The target was an AsnC/Lrp ligand binding domain-containing transcription regulator from Actinomycetes, and the sequence used may be a single domain of it.

Target sequence: MEAAGIIRGYRAVVDAAAMGYGFEVLLFATLSRPDAVTEFDAAVAGIPEVIEAQRLFGEPDYLIRVVTADLPSYQHLYESVLVHLPGVRGLNSTIVMKQAVHPRPLPDRPPRAVTTPAAHARRAPA

Starting design, an 87-residue minibinder: HNPGKLHLNYSYKEMMDWLARIKADAEVDPFEANELLDFFEQVLAMLRKEQPDVFSEKEFKKLEKESDKLAKEVEKKMKEQAKRDGQ

The predicted pose of the binder on its target:
């Protein structure tokens, strides 16, 4: 596994709430200009409370997963840090109520390709 | 230099629906329901403090009353479950 480069490293899966991060917010960000993405990525990477950030096709431009101790802590982080992220035109905060599925190991290899002609070729006529 | 303020977009109906979901969850797992109720109370407190115009005073008082009522129900259910689990 490691010798083949399939395993990129090891990380413990920890309960954020047990570590004092009992509050999780999904932050959706829209940027005002396309050239801000490099600066935005660098700024987000420097925020310890951000545990995941993904650039999306379409709108919004980003999904950012933020953890804090509680809602007042998130409010402080938002108003002092997140609102000042470079190039931000809009932010929308959605509070996570429950983890319906907790982070878990990857499944076994897919049993077959999902690109069969019937499954893949469904497109509107040009 | 615009500091921007956090704005939470919850309607009165959504807040009442949130309480109803927690009440239903308490029948199955009152400890989880208690955690969700704590999140609800933090949101309600922030709305009253930072966004007082989002609901009427009557609506805020109704939410607070229903939240307090549910908290007592959840506490009772947690005690009942702990007694069963402690055997």
């Amino acid at each position: 596994m490691e010798a083949a480069g399939i395993i990129r490293g090891y990380r413990a899966v920890v309960d954020a709430a047990a570590m004092g991060y009992g509050f999780e917010v999904l932050l959706f960000a829209t940027l005002s200009r396309p050239d801000a993405v490099t600066e935005f990525d660098a700024a987000v990477a420097g925020i310890p409370e951000v545990i995941e950030a993904q650039r999306l096709f379409g709108e919004p431009d980003y999904l950012i997963r933020v953890v804090t101790a509680d809602l007042p802590s998130y409010q402080h982080l938002y108003e002092s840090v997140l609102v000042h992220l470079p190039g931000v035109r809009g932010l929308n905060s959605t509070i996570v109520m429950k983890q319906a599925v907790h982070p878990r190991p990857l499944p076994d290899r897919p049993p077959r390709a999902v690109t069969t002609p019937a499954a893949h070729a469904r497109r509107a006529p040009a | 230099h615009n500091p921007g303020k956090l704005h939470l977009n919850y309607s009165y109906k959504e807040m009442m629906d949130w309480l109803a979901r927690i009440k239903a969850d308490a029948e199955v797992d009152p400890f989880e329901a208690n955690e969700l109720l704590d999140f609800f109370e933090q949101v309600l407190a922030m709305l009253r403090k930072e966004q007082p115009d989002v609901f009427s005073e009557k609506e805020f008082k109704k939410l607070e009353k229903e939240s307090d009522k549910l908290a007592k129900e959840v506490e009772k259910k947690m005690k009942e479950q702990a007694k069963r689990d402690g055997q």

The site on the target had a helical side, including Leu71, Tyr74, Gln75, Tyr78 and Glu79. Its other side was built from strands and loops: Gly22 and Phe23, the strand from Asn92 to Ile95, and the following loop carrying Val96, Met97 and Lys98.

None of these binders was made or tested, so all structures and binding outcomes are predictions. A script chose the mutations, and each trial was built on and compared with the running best. At first this was the starting design, which the model could not place on the target with confidence.

## Trial 1: F39Y

F39Y, in the binder's second helix, left the predicted chance of binding about the same and was not kept. Tyr39 lay against target Phe23 and hydrogen-bonded to the backbone of Gly22. These plausible contacts did not explain the lack of a gain, and the start offered no reliable structure for comparison.

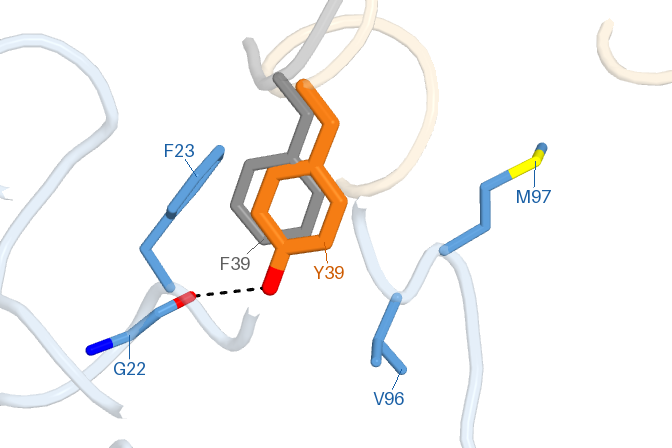
F39Y with target Gly22, Phe23, Val96 and Met97, showing the old side chain in gray, the new one in orange and target residues in blue. These views use one predicted model apiece and draw its polar contacts as dashes; the text counts only contacts that most of the models share.

## Trial 2: M46F

With M46F, also in the second helix, the design was more likely to bind by the model and became the running best. Where Met46 had no dependable placement, Phe46 rested on target Leu71 and Gln75. A broad, rigid ring may have covered this part of the target helix better than a flexible methionine.

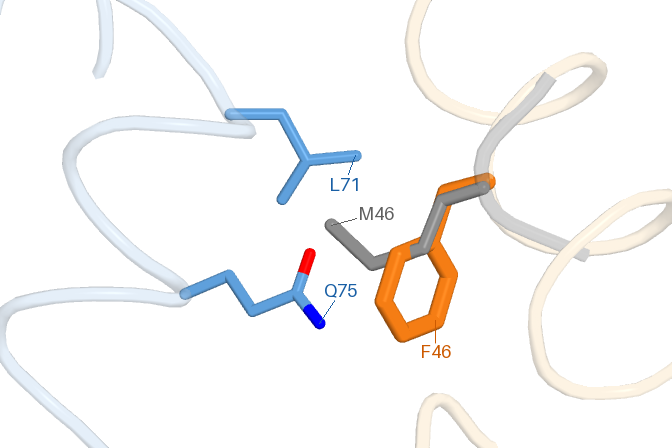
M46F with target Leu71 and Gln75.

## Trial 3: L6W

L6W, in the binder's N-terminal loop, made binding less likely in the model and was dropped. Leu6 had nestled among target Tyr74, Gln75 and Tyr78, with its backbone hydrogen-bonded to Glu79. With tryptophan, the binder's position became uncertain, perhaps because the indole was too large for that space.

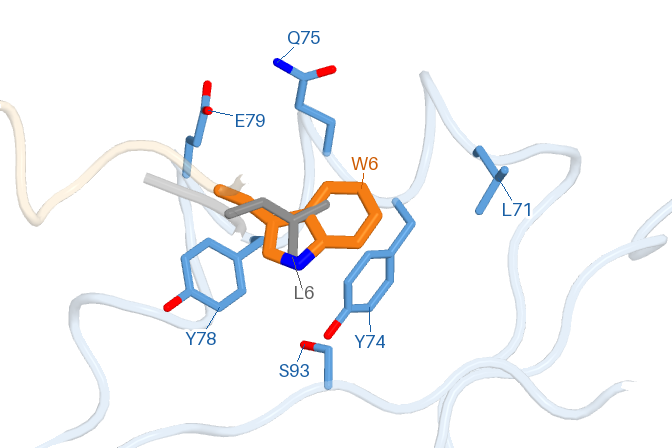
L6W with target residues including Tyr74, Gln75, Tyr78 and Glu79.

## Trial 4: Q42F

The second-helix mutation Q42F gave a design the model judged far less likely to bind, and it was discarded. Gln42 had both touched target Leu71 and hydrogen-bonded to its backbone. A phenyl ring cannot make that bond, which may be why no convincing complex emerged.

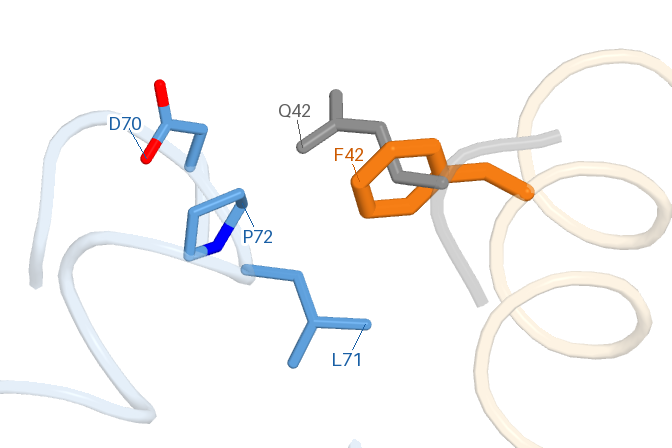
Q42F with target Asp70, Leu71 and Pro72.

## Trial 5: Q42L

Q42L was predicted to be less likely to bind, so Gln42 stayed. Again the binder could not be placed reliably. Leucine is close to glutamine in size but lacks the amide, so the two substitutions together suggested that the hydrogen bond to target Leu71 mattered more than added hydrophobic surface.

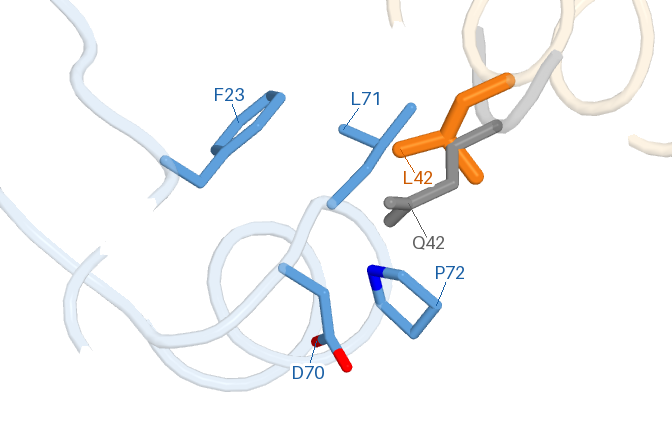
Q42L with target Phe23, Asp70, Leu71 and Pro72.

## Trial 6: H1Y and F46I

Together, H1Y and F46I made the design far less likely to bind by the model, and neither was kept. His1, at the binder's N-terminus, had made no consistent contact, whereas Phe46 had covered target Leu71 and Gln75. The variant had no well-defined binding position. Replacing the ring with a shorter, branched side chain was the likelier cause, though the mutations were not tried separately.

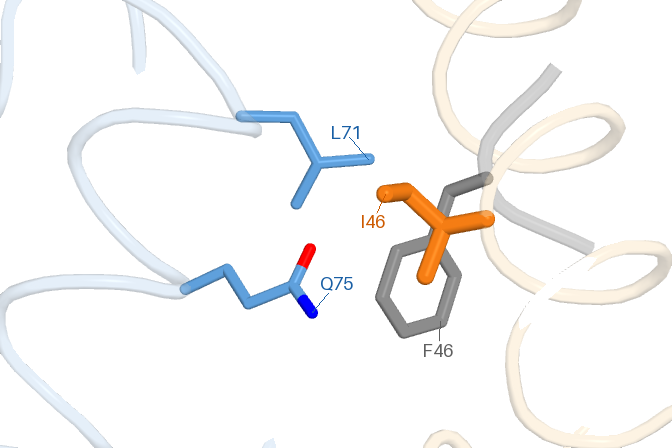
F46I with target Leu71 and Gln75.

## Trial 7: L6S and Y10M

The loop mutations L6S and Y10M left binding far less likely in the prediction and were set aside. No trustworthy complex was obtained. Serine would offer little of Leu6's hydrophobic contact with target Tyr74 and Tyr78, and methionine lacks the ring and hydroxyl of Tyr10, which had lain against target Ile95 and hydrogen-bonded to its backbone. Either change, or both, could have been responsible.

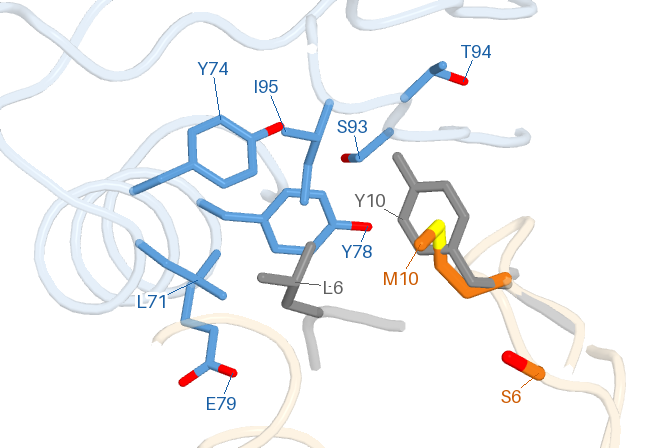
L6S and Y10M laid onto the earlier design's pose, with target residues including Tyr74, Tyr78, Thr94 and Ile95.

## Trial 8: L36E

L36E, in the second helix, made the design more likely to bind by the model and was carried forward with M46F. Leu36 had touched only target Met97, while Glu36 reached Lys98 as well. Binder Ile22 and Phe39 also gained contact with Met97, and binder Asp25 with Lys98. A long side chain with a polar tip may have suited this partly hydrophobic, partly charged loop, although Glu36 showed no salt bridge.

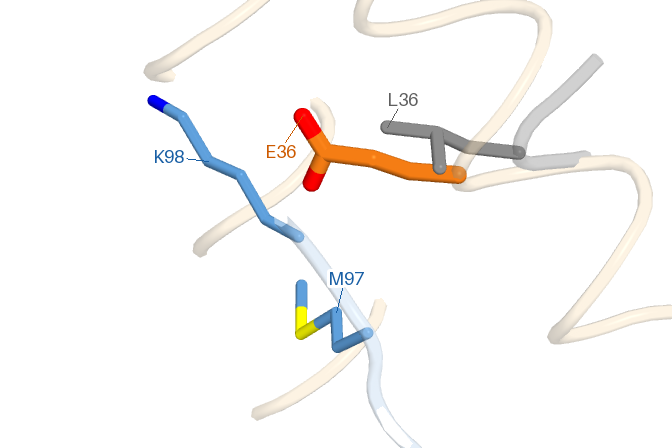
L36E with target Met97 and Lys98.

## Trial 9: F39K

The model rated F39K more likely to bind, and the mutation joined the running best. Phe39 had leaned on target Gly22, Phe23 and Met97. Lys39 still lay along Phe23 and added hydrogen bonds to the backbones of Val96 and Met97. Its carbon chain probably stood in for the ring, while its amine reached backbone groups to which neither phenylalanine nor the earlier tyrosine had bonded.

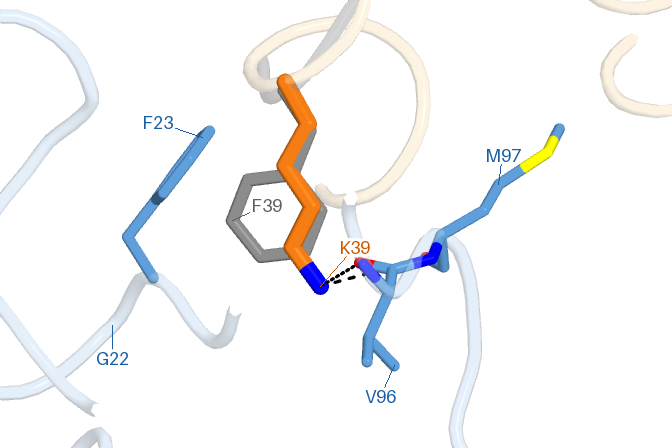
F39K with target Gly22, Phe23, Val96 and Met97.

## Trial 10: P3H and E36A

Combining P3H with E36A lowered the modelled likelihood of binding, and the pair was dropped. In the binder's loop, Pro3 had only grazed target Val83, and His3 found no lasting partner. Ala36 lost target Lys98 and scarcely reached Met97, and binder Lys39 lost its hydrogen bond to the Met97 backbone. These losses pointed to the shortened side chain at 36, without excluding an effect of P3H.

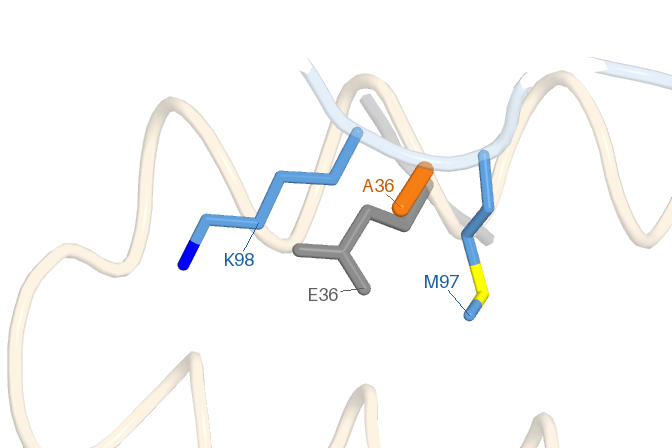
E36A with target Met97 and Lys98.

## Trial 11: W18A and E36K

A variant with W18A and E36K was, by the model, about as likely to bind as the running best, which stayed in place. In the first helix, Ala18 gave up Trp18's contact with target Met97. Lys36 still touched Met97 and Lys98, but put a positive charge near the latter. Binder Glu32 lost its contact and salt bridge with Lys98, and binder Lys39 its bond to the Met97 backbone. The contacts did not explain why so much was tolerated, though the result suggested that position 36 did not require a negative charge.

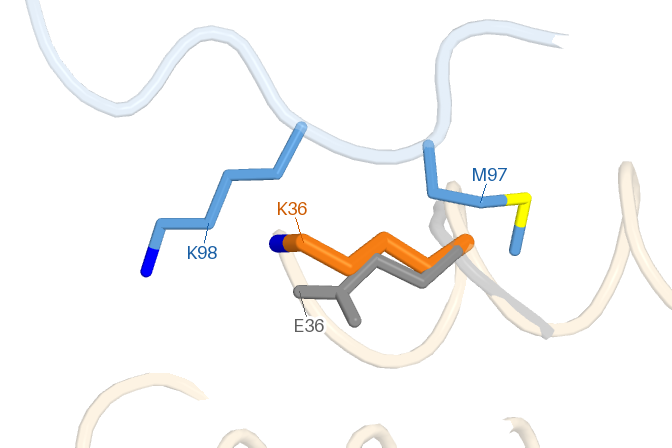
E36K with target Met97 and Lys98.

## Trial 12: F46Q and E50R

F46Q and E50R, both in the second helix, made predicted binding less likely and were not retained. Gln46 still touched target Leu71 and replaced the ring's packing against Gln75 with a hydrogen bond. Glu50 had only brushed Gln75, whereas Arg50 formed a salt bridge with target Glu79. The new polar interactions may not have made up for the lost ring, but the two effects could not be separated.

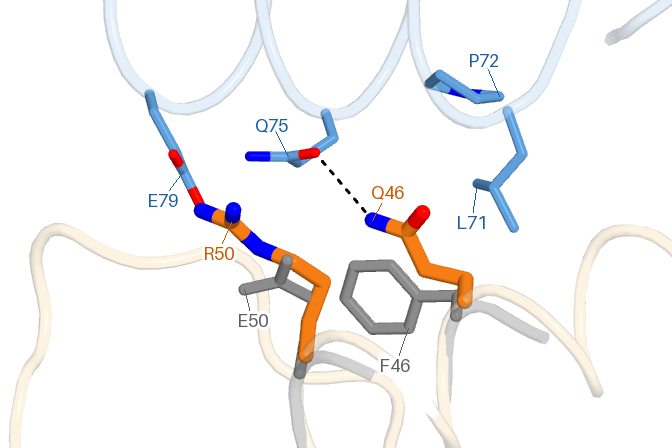
F46Q and E50R with target Leu71, Pro72, Gln75 and Glu79.

## Trial 13: E50D

E50D left the computed likelihood of binding essentially unchanged, so Glu50 remained. The shorter Asp50 turned a glancing contact with target Gln75 into a hydrogen bond. Such a bond at the edge of an interface competes with water, which may be why it added little.

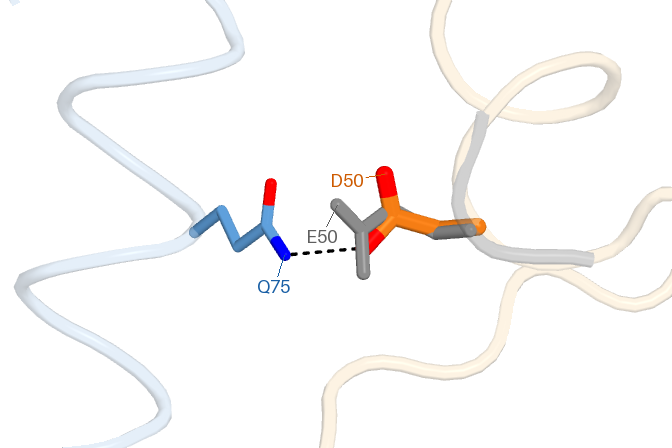
E50D with target Gln75.

## Trial 14: E50H

With E50H, the model found binding about equally likely, and the running best stood. His50 sat more fully against target Gln75 than Glu50 had, while binder Glu32 lost its salt bridge with target Lys98. The changes may have offset each other, or both may have been minor.

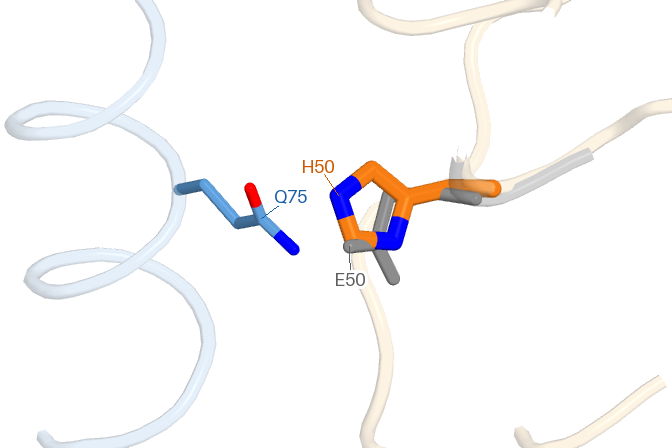
E50H with target Gln75.

## Trial 15: K5R

K5R, in the N-terminal loop, made no appreciable difference to the predicted chance of binding and was not adopted. Lys5 had skimmed target Tyr78 and Glu79, and Arg5 settled against Glu79. With the same charge and no new salt bridge, the exchange probably altered the interface very little.

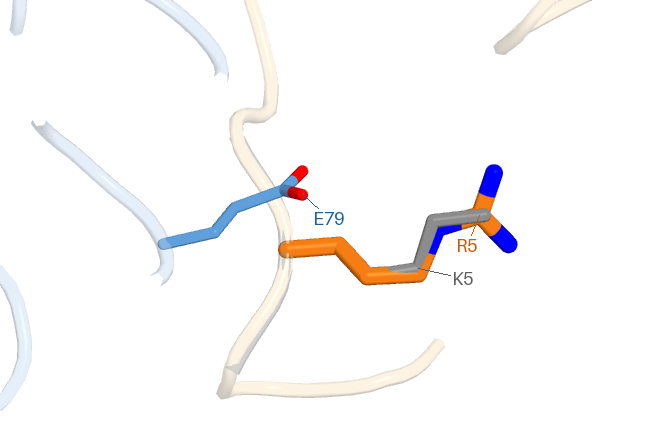
K5R with target Glu79.

## Trial 16: W18E and V74I

W18E with V74I was more likely to bind by the model and became the running best. Glu18 touched target Met97, as Trp18 had. Position 74, in the binder's third helix, had no regular target contact before or after, and binder Tyr10 gained a hydrogen bond to target Thr94. Glutamate may have suited the loop bearing target Lys98, or isoleucine may have steadied the binder's fold, but neither mutation could be credited alone.

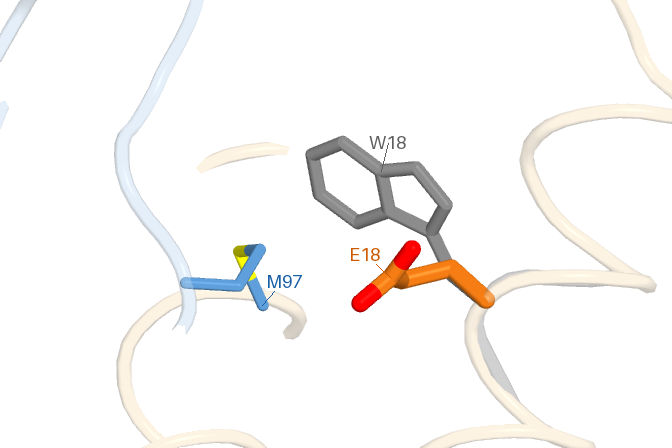
W18E with target Met97.

## The final design

The best design overall carried W18E, L36E, F39K, M46F and V74I. By the model, it was far more likely to bind than the start, and its interface was predicted with confidence.

Final sequence: HNPGKLHLNYSYKEMMDELARIKADAEVDPFEANEELDKFEQVLAFLRKEQPDVFSEKEFKKLEKESDKLAKEIEKKMKEQAKRDGQ

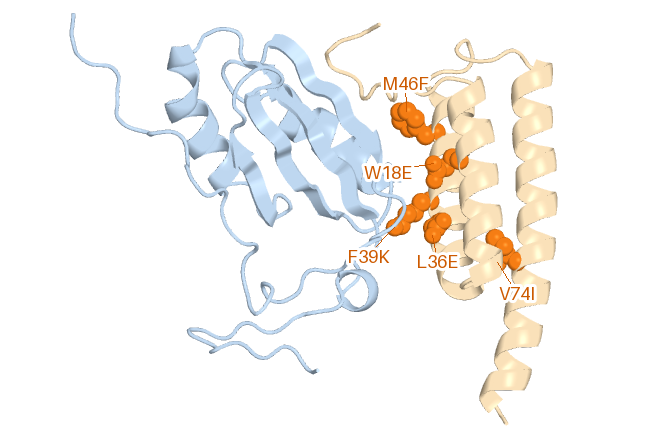
The final complex, with the target in pale blue, the binder in pale orange and the side chains that differ from the start as orange spheres.

## What the target wanted from a binder

Along the target helix, the predictions favored leucine at binder position 6 against Tyr74 and Tyr78, glutamine at 42 bonded to the Leu71 backbone, and phenylalanine at 46 over Leu71 and Gln75. They disfavored tryptophan at 6 and hydrophobic replacements at 42. Variants lacking the ring at 46 also fared worse, though each paired trial included another mutation. Binder Leu8 touched target Leu71 and Ser93, and binder Tyr10 bonded to Thr94 and Ile95, but neither was varied alone.

At the target loop from Val96 to Lys98, the predictions favored long side chains with polar ends: lysine at binder position 39 to bond to the backbone, and glutamate at 36 to span Met97 and Lys98. In paired mutations, lysine at 36 was tolerated and alanine appeared best avoided. Binder Glu18, Asp25 and Glu32 completed an acidic surface around this loop, with Asp25 forming a salt bridge to Lys98. Closer contacts from binder positions 5 and 50 brought no clear predicted benefit.